# Side-chain requirements of a minibinder against a GNAT family N-acetyltransferase

The target is a GNAT family N-acetyltransferase, from a group of enzymes that typically transfer acetyl groups from acetyl-CoA to amines. The site considered here comprises two helical segments, a loop leading into the first, and parts of nearby strands.

Target sequence: MAENLQIRLADPKEADRLAEIEAICFPPAEAASHEDVVNRMGAFPENFVVAVKNDQIVGFINGGTTDKPVLPDEFYHDITLHKKDGEIQTVFGLNVIPEYRHQGIAGELVEYFKNLAKERGKKALILTCKEHMIPFYESHGLKKLGVADSCHGGATWYDMQIWF

Starting minibinder, 84 residues: MKREIQEKLVKEFMEIVKTSKTEEELKRRVEELREKHKDYLKDAKITEMYIGLLNEKGYVSFAYSFKSKKFYIFDDDGVEEVKQ

All structures are generated by modelling, and every effect on binding is predicted from them rather than measured. Each mutant is built on the best design so far, the incumbent, and compared with it. Substitutions always refer to the binder, which initially meets the target helix spanning E131 to H140 largely through its strands and extends a loop toward target R101 to G107.

## 1. A63->Y + F74->T

With A63->Y + F74->T, predicted affinity for the target worsens sharply. In the starting design, strand residue A63 grazes target P135, while loop residue F74 rests against P135 and F136. The mutant cannot be placed reliably on the target, so its contacts are unknown. Tyrosine may crowd the helix and threonine may leave a nonpolar patch uncovered, but the two effects cannot be separated. The starting design remains the incumbent.

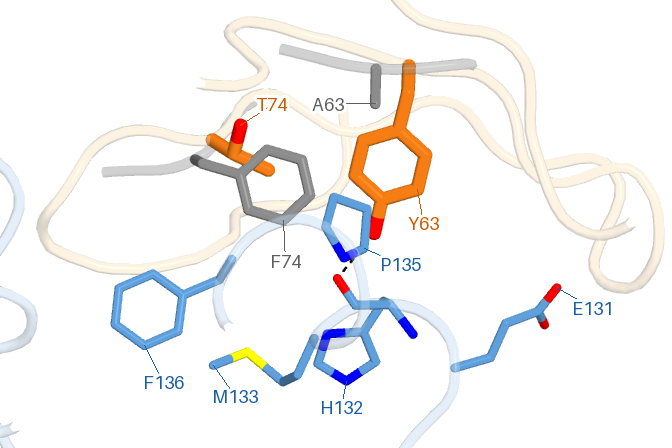
A63->Y + F74->T near target P135 and F136, with old side chains in gray, new ones in orange and target residues in blue. Throughout, dashed lines are the polar contacts of just the one model drawn; the description keeps to bonds found in a majority of the models.

## 2. S65->M + V79->A

Compared with the incumbent, S65->M + V79->A produces tighter predicted binding. On the third strand, S65 gives up a hydrogen bond to target E131, and methionine lies against both E131 and P135. In the loop, shortening V79 preserves contact with target H132 but loses M133. Added nonpolar contact with the proline ring plausibly outweighs these losses, although neither substitution is tested alone. Both are carried forward.

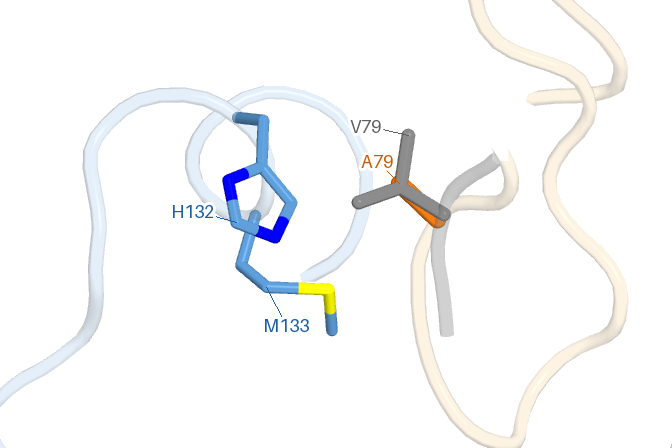
V79->A beside target H132 and M133.

## 3. D75->L

Predicted binding by the D75->L mutant trails that of the incumbent. There, loop residue D75 both touches target H102 and forms a hydrogen bond with it. Leucine retains the contact, but its side chain cannot accept a hydrogen bond, which suggests that this histidine is better served by a polar neighbour. Aspartate is kept.

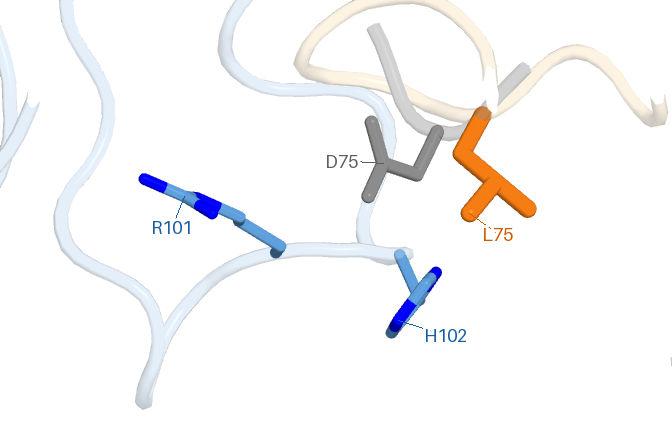
D75->L beside target R101 and H102.

## 4. M65->I + D75->L

With M65->I + D75->L, computed affinity falls. Isoleucine keeps the strand's contacts with target E131 and P135 and adds H132, while leucine again forfeits the hydrogen bond to target H102. Elsewhere, binder K67 meets E131, binder D77 meets H102, and binder A79 leaves H132. Since D75->L is unfavourable alone, it may account for the decline, and isoleucine evidently does not rescue it. Neither is adopted.

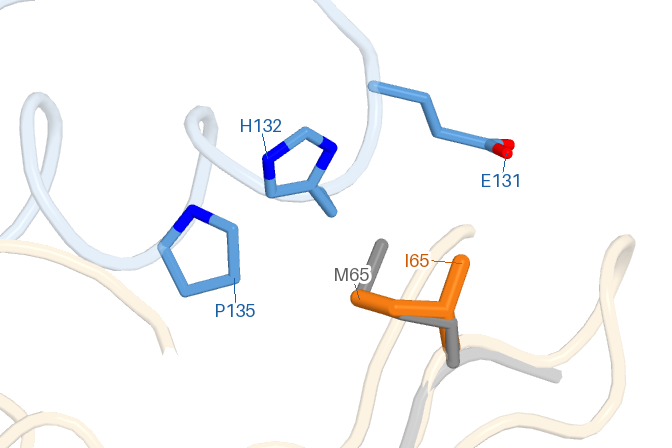
M65->I among target E131, H132 and P135.

## 5. K57->E + D75->I

Relative to the incumbent, K57->E + D75->I gives looser modelled binding. Loop residue K57 only brushes target M1 and E108, and glutamate finds no lasting contact. Isoleucine at position 75, like leucine, touches target H102 without hydrogen bonding. The recurring pattern suggests that aliphatic side chains suit this position poorly, though the charge reversal near E108 may also contribute. The incumbent stands.

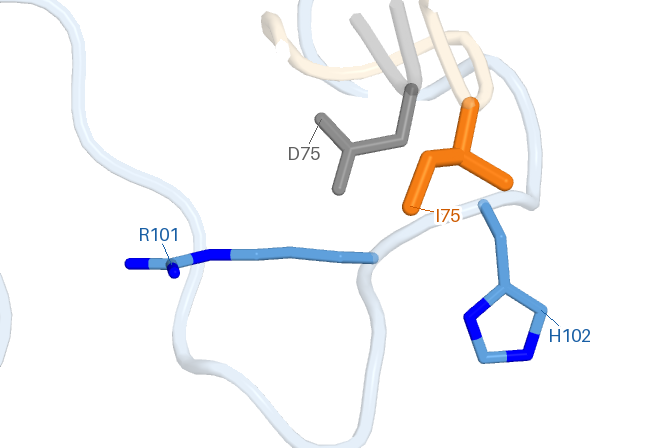
D75->I beside target R101 and H102.

## 6. M65->L

Predicted binding by the M65->L mutant resembles that of the incumbent. Leucine stays against target E131 but exchanges P135 for H132, and binder M49 loses its contact with target I134. This strand position appears to accept either of two similarly sized nonpolar side chains, without strictly needing to reach the proline. Methionine is retained.

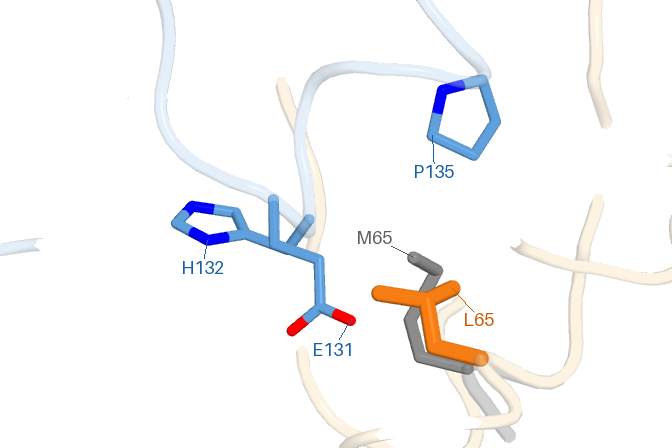
M65->L among target E131, H132 and P135.

## 7. D76->Y

With D76->Y, predicted affinity improves. The original loop aspartate hydrogen bonds to the backbone of target G104, and its own backbone pairs with those of A106 and G107. Tyrosine loses these bonds and lies across target H102 and G104. Binder M65 gains contact with H132 and binder E80 with H102, while binder D75 loses its hydrogen bond to H102, so that bond is not indispensable. Broader surface contact may compensate for the lost polar interactions. This mutant becomes the incumbent.

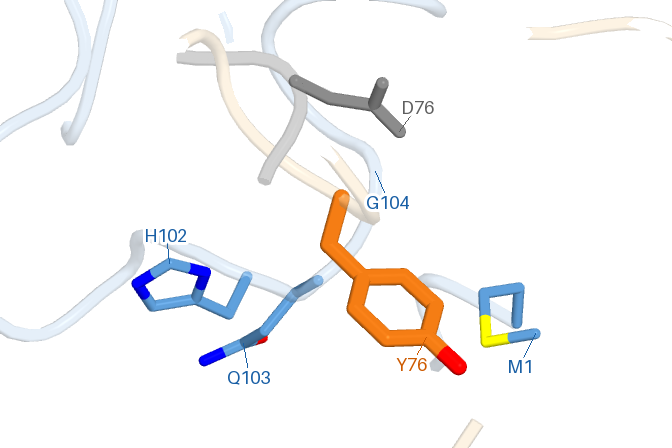
D76->Y near target H102, Q103 and G104, with the old binder superimposed on the new pose.

## 8. Y76->D + G78->L

Compared with the incumbent, Y76->D + G78->L yields tighter predicted binding. Loop residue G78 scarcely reaches target A106 and M133, whereas leucine settles against both, as well as L94, N95, V96 and R101. The restored D76 gives up tyrosine's contact with target H102, recovers the backbone bond to G107 and hydrogen bonds to H140. New hydrogen bonds also join the backbone of binder F74 to target H102, and binder D77 to the backbone of target G104 and I105.

Because position 76 reverts, this design differs from mutant 2 only by G78->L, which isolates leucine as the source of its advantage over that earlier design. The likely reason is that it fills a largely hydrophobic recess that glycine leaves empty. D76 and L78 are carried forward.

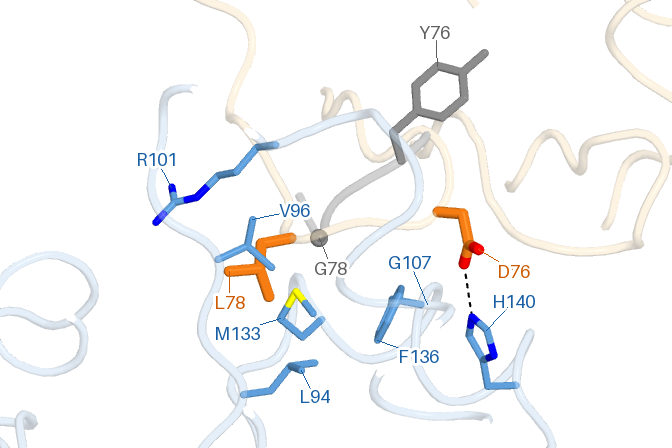
Y76->D + G78->L with target L94, V96, R101, G107, M133, F136 and H140.

## 9. M65->L + E80->L

Modelled binding by the M65->L + E80->L mutant is close to that of the incumbent. L65 again touches target E131 and H132 without reaching P135. In the loop, L80 replaces a hydrogen bond to target H102 with simple contact, and binder A79 regains H132. The result agrees with the earlier tolerance of leucine at position 65 and suggests that the E80 bond contributes little. Neither substitution is kept.

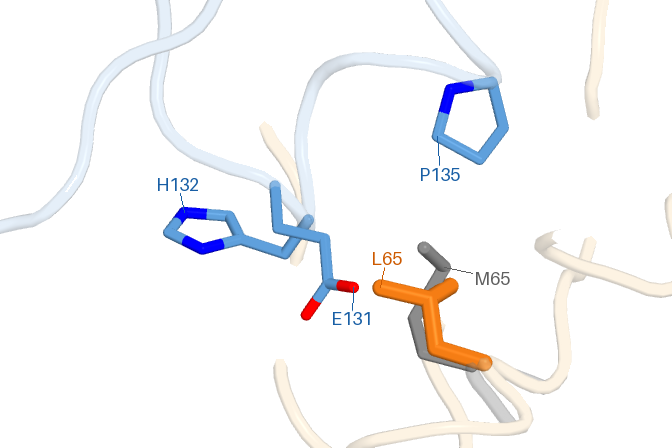
M65->L beside target E131, H132 and P135.

## 10. E80->Y

With E80->Y, predicted affinity is maintained. Tyrosine leans on target H102 where glutamate forms a hydrogen bond, and binder K67 loses contact with target E131. Together with the preceding mutant, this implies that position 80 can trade a polar interaction for packing at little cost. The incumbent is unchanged.

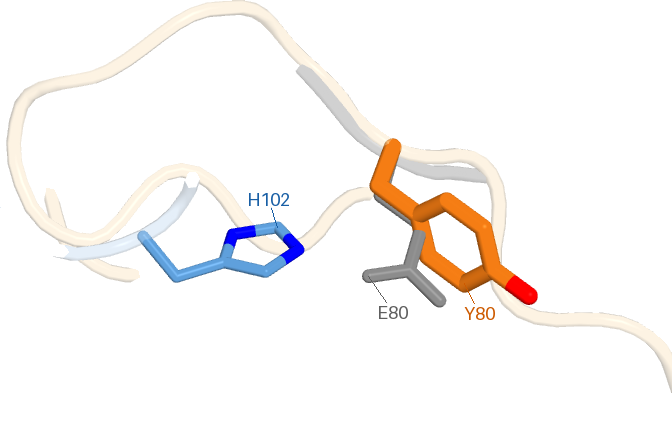
E80->Y beside target H102.

## 11. S68->E + I73->K

Against the incumbent, S68->E + I73->K gives roughly equivalent computed binding. Loop residue S68 and strand residue I73 make only glancing contact with target E131 and H102, respectively. Glutamate gains a hydrogen bond to target H132 but brings its negative charge close to E131, while lysine rests more fully on H102. Repulsion may cancel the benefit of the new contacts. The pair is set aside.

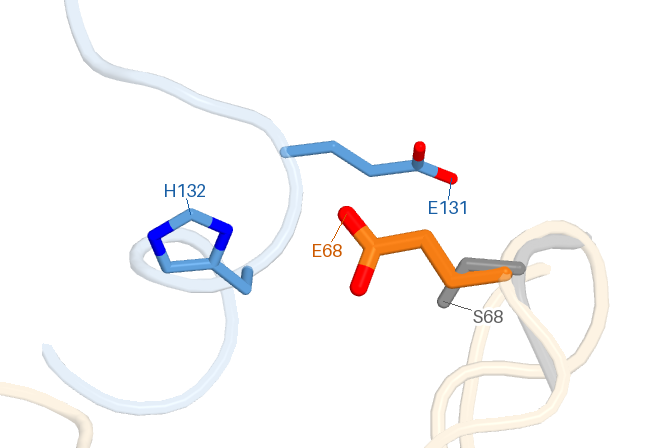
S68->E near target E131 and H132.

## 12. Y50->F + F74->Y

Predicted binding by the Y50->F + F74->Y mutant is on a par with that of the incumbent. On the second strand, phenylalanine still covers target P135 and E138 but lacks the hydroxyl that bonds to E138. Y74 preserves the contacts of F74 and adds a hydrogen bond to the backbone of target H132. The rings may matter more than the hydroxyls, although a loss at one position could mask a gain at the other. Y50 and F74 stay.

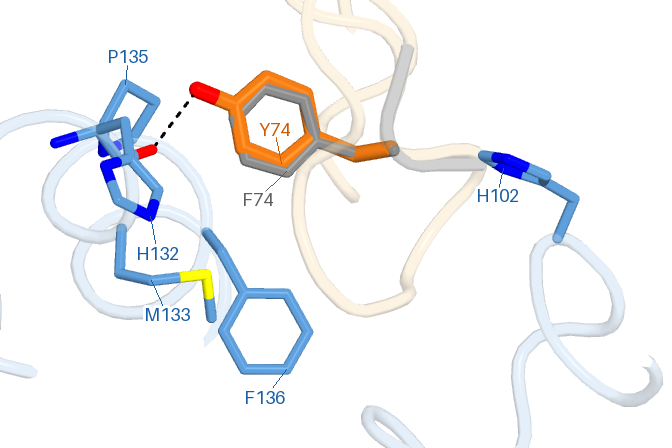
F74->Y among target H102, H132, M133, P135 and F136.

## 13. Y50->R + A63->E

With Y50->R + A63->E, computed affinity drops steeply. In the incumbent, both strand residues lie against target P135, and Y50 also engages E138. No dependable arrangement of the mutant complex emerges. Placing long, charged side chains against a nonpolar proline ring is probably costly, though the loss cannot be assigned to either one. Both are discarded.

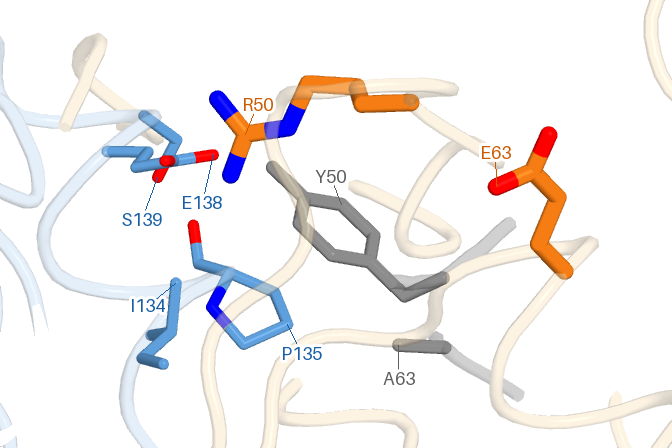
Y50->R + A63->E near target I134, P135, E138 and S139, with the mutant superimposed on the earlier design's pose.

## 14. Y59->K

Compared with the incumbent, Y59->K produces similar predicted binding. On the third strand, tyrosine contacts target S139 and H140, whereas lysine keeps only H140. Small adjustments occur elsewhere, with binder A79 gaining target H132 and binder K67 and D76 losing contacts with E131 and G104. An aromatic ring seems unnecessary at this end of the helix, but lysine offers no advantage and is not adopted.

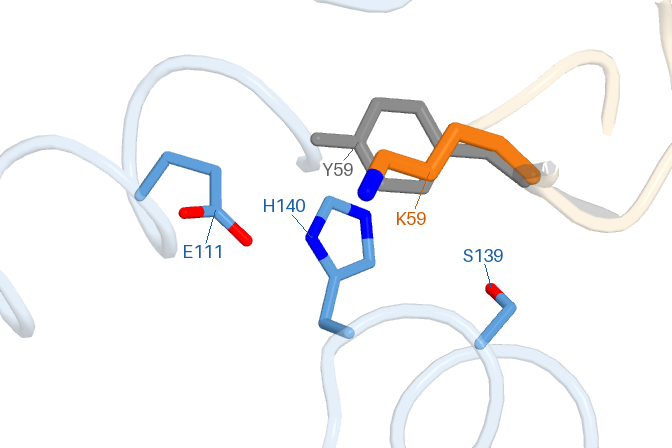
Y59->K near target E111, S139 and H140.

## 15. M65->R + E80->D

Predicted binding by the M65->R + E80->D mutant falls far behind that of the incumbent. Beforehand, M65 spans target E131, H132 and P135, and E80 hydrogen bonds to H102. The mutant's placement is too uncertain to assign contacts. Given the tolerance of position 80, arginine is the likelier cause, perhaps because its bulky charged group fits poorly here despite the nearby glutamate. Neither substitution is isolated, however, and the incumbent holds.

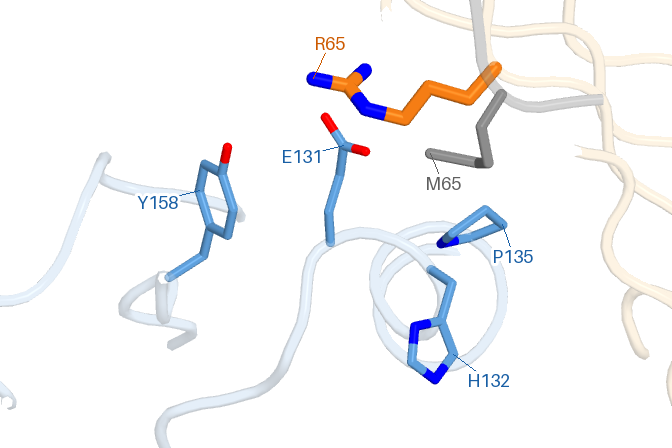
M65->R near target E131, H132, P135 and Y158, with the mutant superimposed on the earlier design's pose.

## 16. F74->K

With F74->K, predicted affinity worsens greatly. Lysine maintains backbone hydrogen bonding to target H102 but abandons P135 and F136 for G104. The binder shifts as well: its Y72 moves from target H132 to M133, and its D76 loses the backbone bond to G107. An aromatic ring on the P135 and F136 patch thus appears to anchor the loop, consistent with the tolerated tyrosine in mutant 12 and the large loss in mutant 1, which includes threonine. F74 is retained.

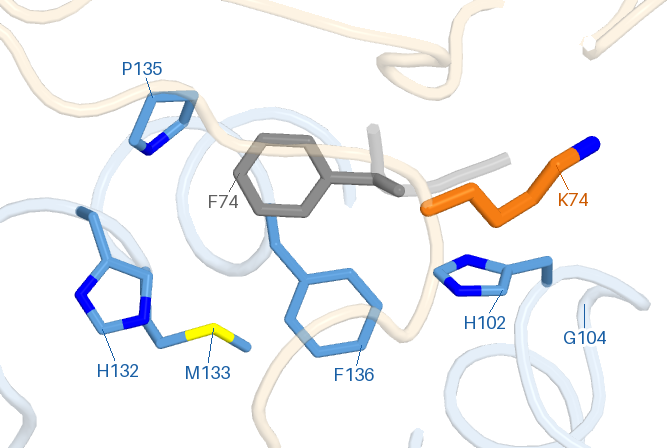
F74->K with target H102, G104, H132, M133, P135 and F136.

## 17. K45->H

Relative to the incumbent, K45->H gives essentially equivalent modelled binding. Lysine on the first strand forms a salt bridge with target E138, whereas the shorter, mostly neutral histidine makes no persistent contact. The bridge apparently adds little, as is common for ion pairs exposed to water. Lysine remains.

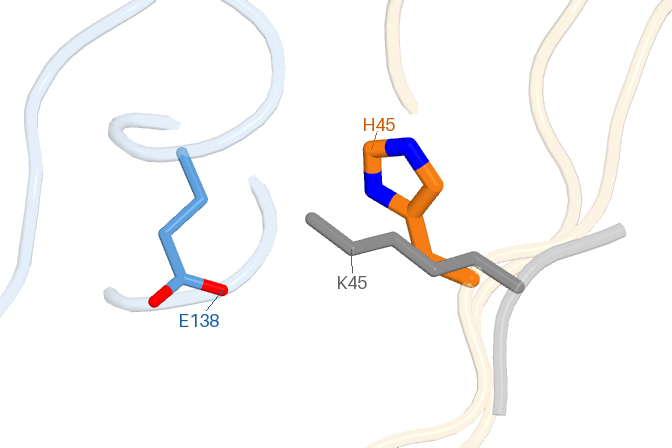
K45->H near target E138.

## The final design and what the target favours

The best design overall is mutant 8, which differs from the start by S65->M + G78->L + V79->A. It is predicted to bind far better than the starting design, and its interface is modelled with confidence.

Final sequence: MKREIQEKLVKEFMEIVKTSKTEEELKRRVEELREKHKDYLKDAKITEMYIGLLNEKGYVSFAYMFKSKKFYIFDDDLAEEVKQ

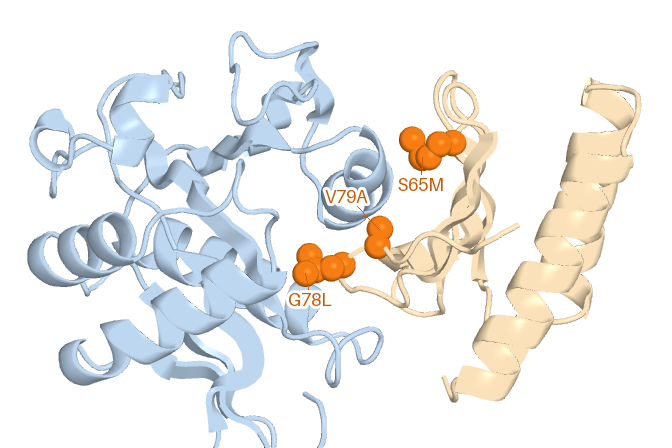
The final complex, with the target in pale blue, the binder in pale orange and the side chains that differ from the start as orange spheres.

The predictions favour a binder that covers two largely nonpolar areas. Around target P135 and F136, they favour phenylalanine or tyrosine at binder position 74 and methionine or leucine at 65, supported by an aromatic ring at 50 and probably a small residue at 63. In the recess lined by target L94, V96, A106 and M133, they favour leucine over glycine at 78. Binder M49 and V60 also contribute contacts, though their requirements are untested.

Along the target stretch from H102 to G107, the favoured interface is polar, with binder aspartates 75 to 77 hydrogen bonding largely to the target backbone. Position 76 also accepts tyrosine, at least while 78 is glycine. Binder positions 45, 59 and 80 appear permissive. The changes to avoid are loss of the ring at 74, aliphatic side chains at 75 and, on the weaker evidence of paired substitutions, bulk or charge at 63 and arginine at 50 or 65.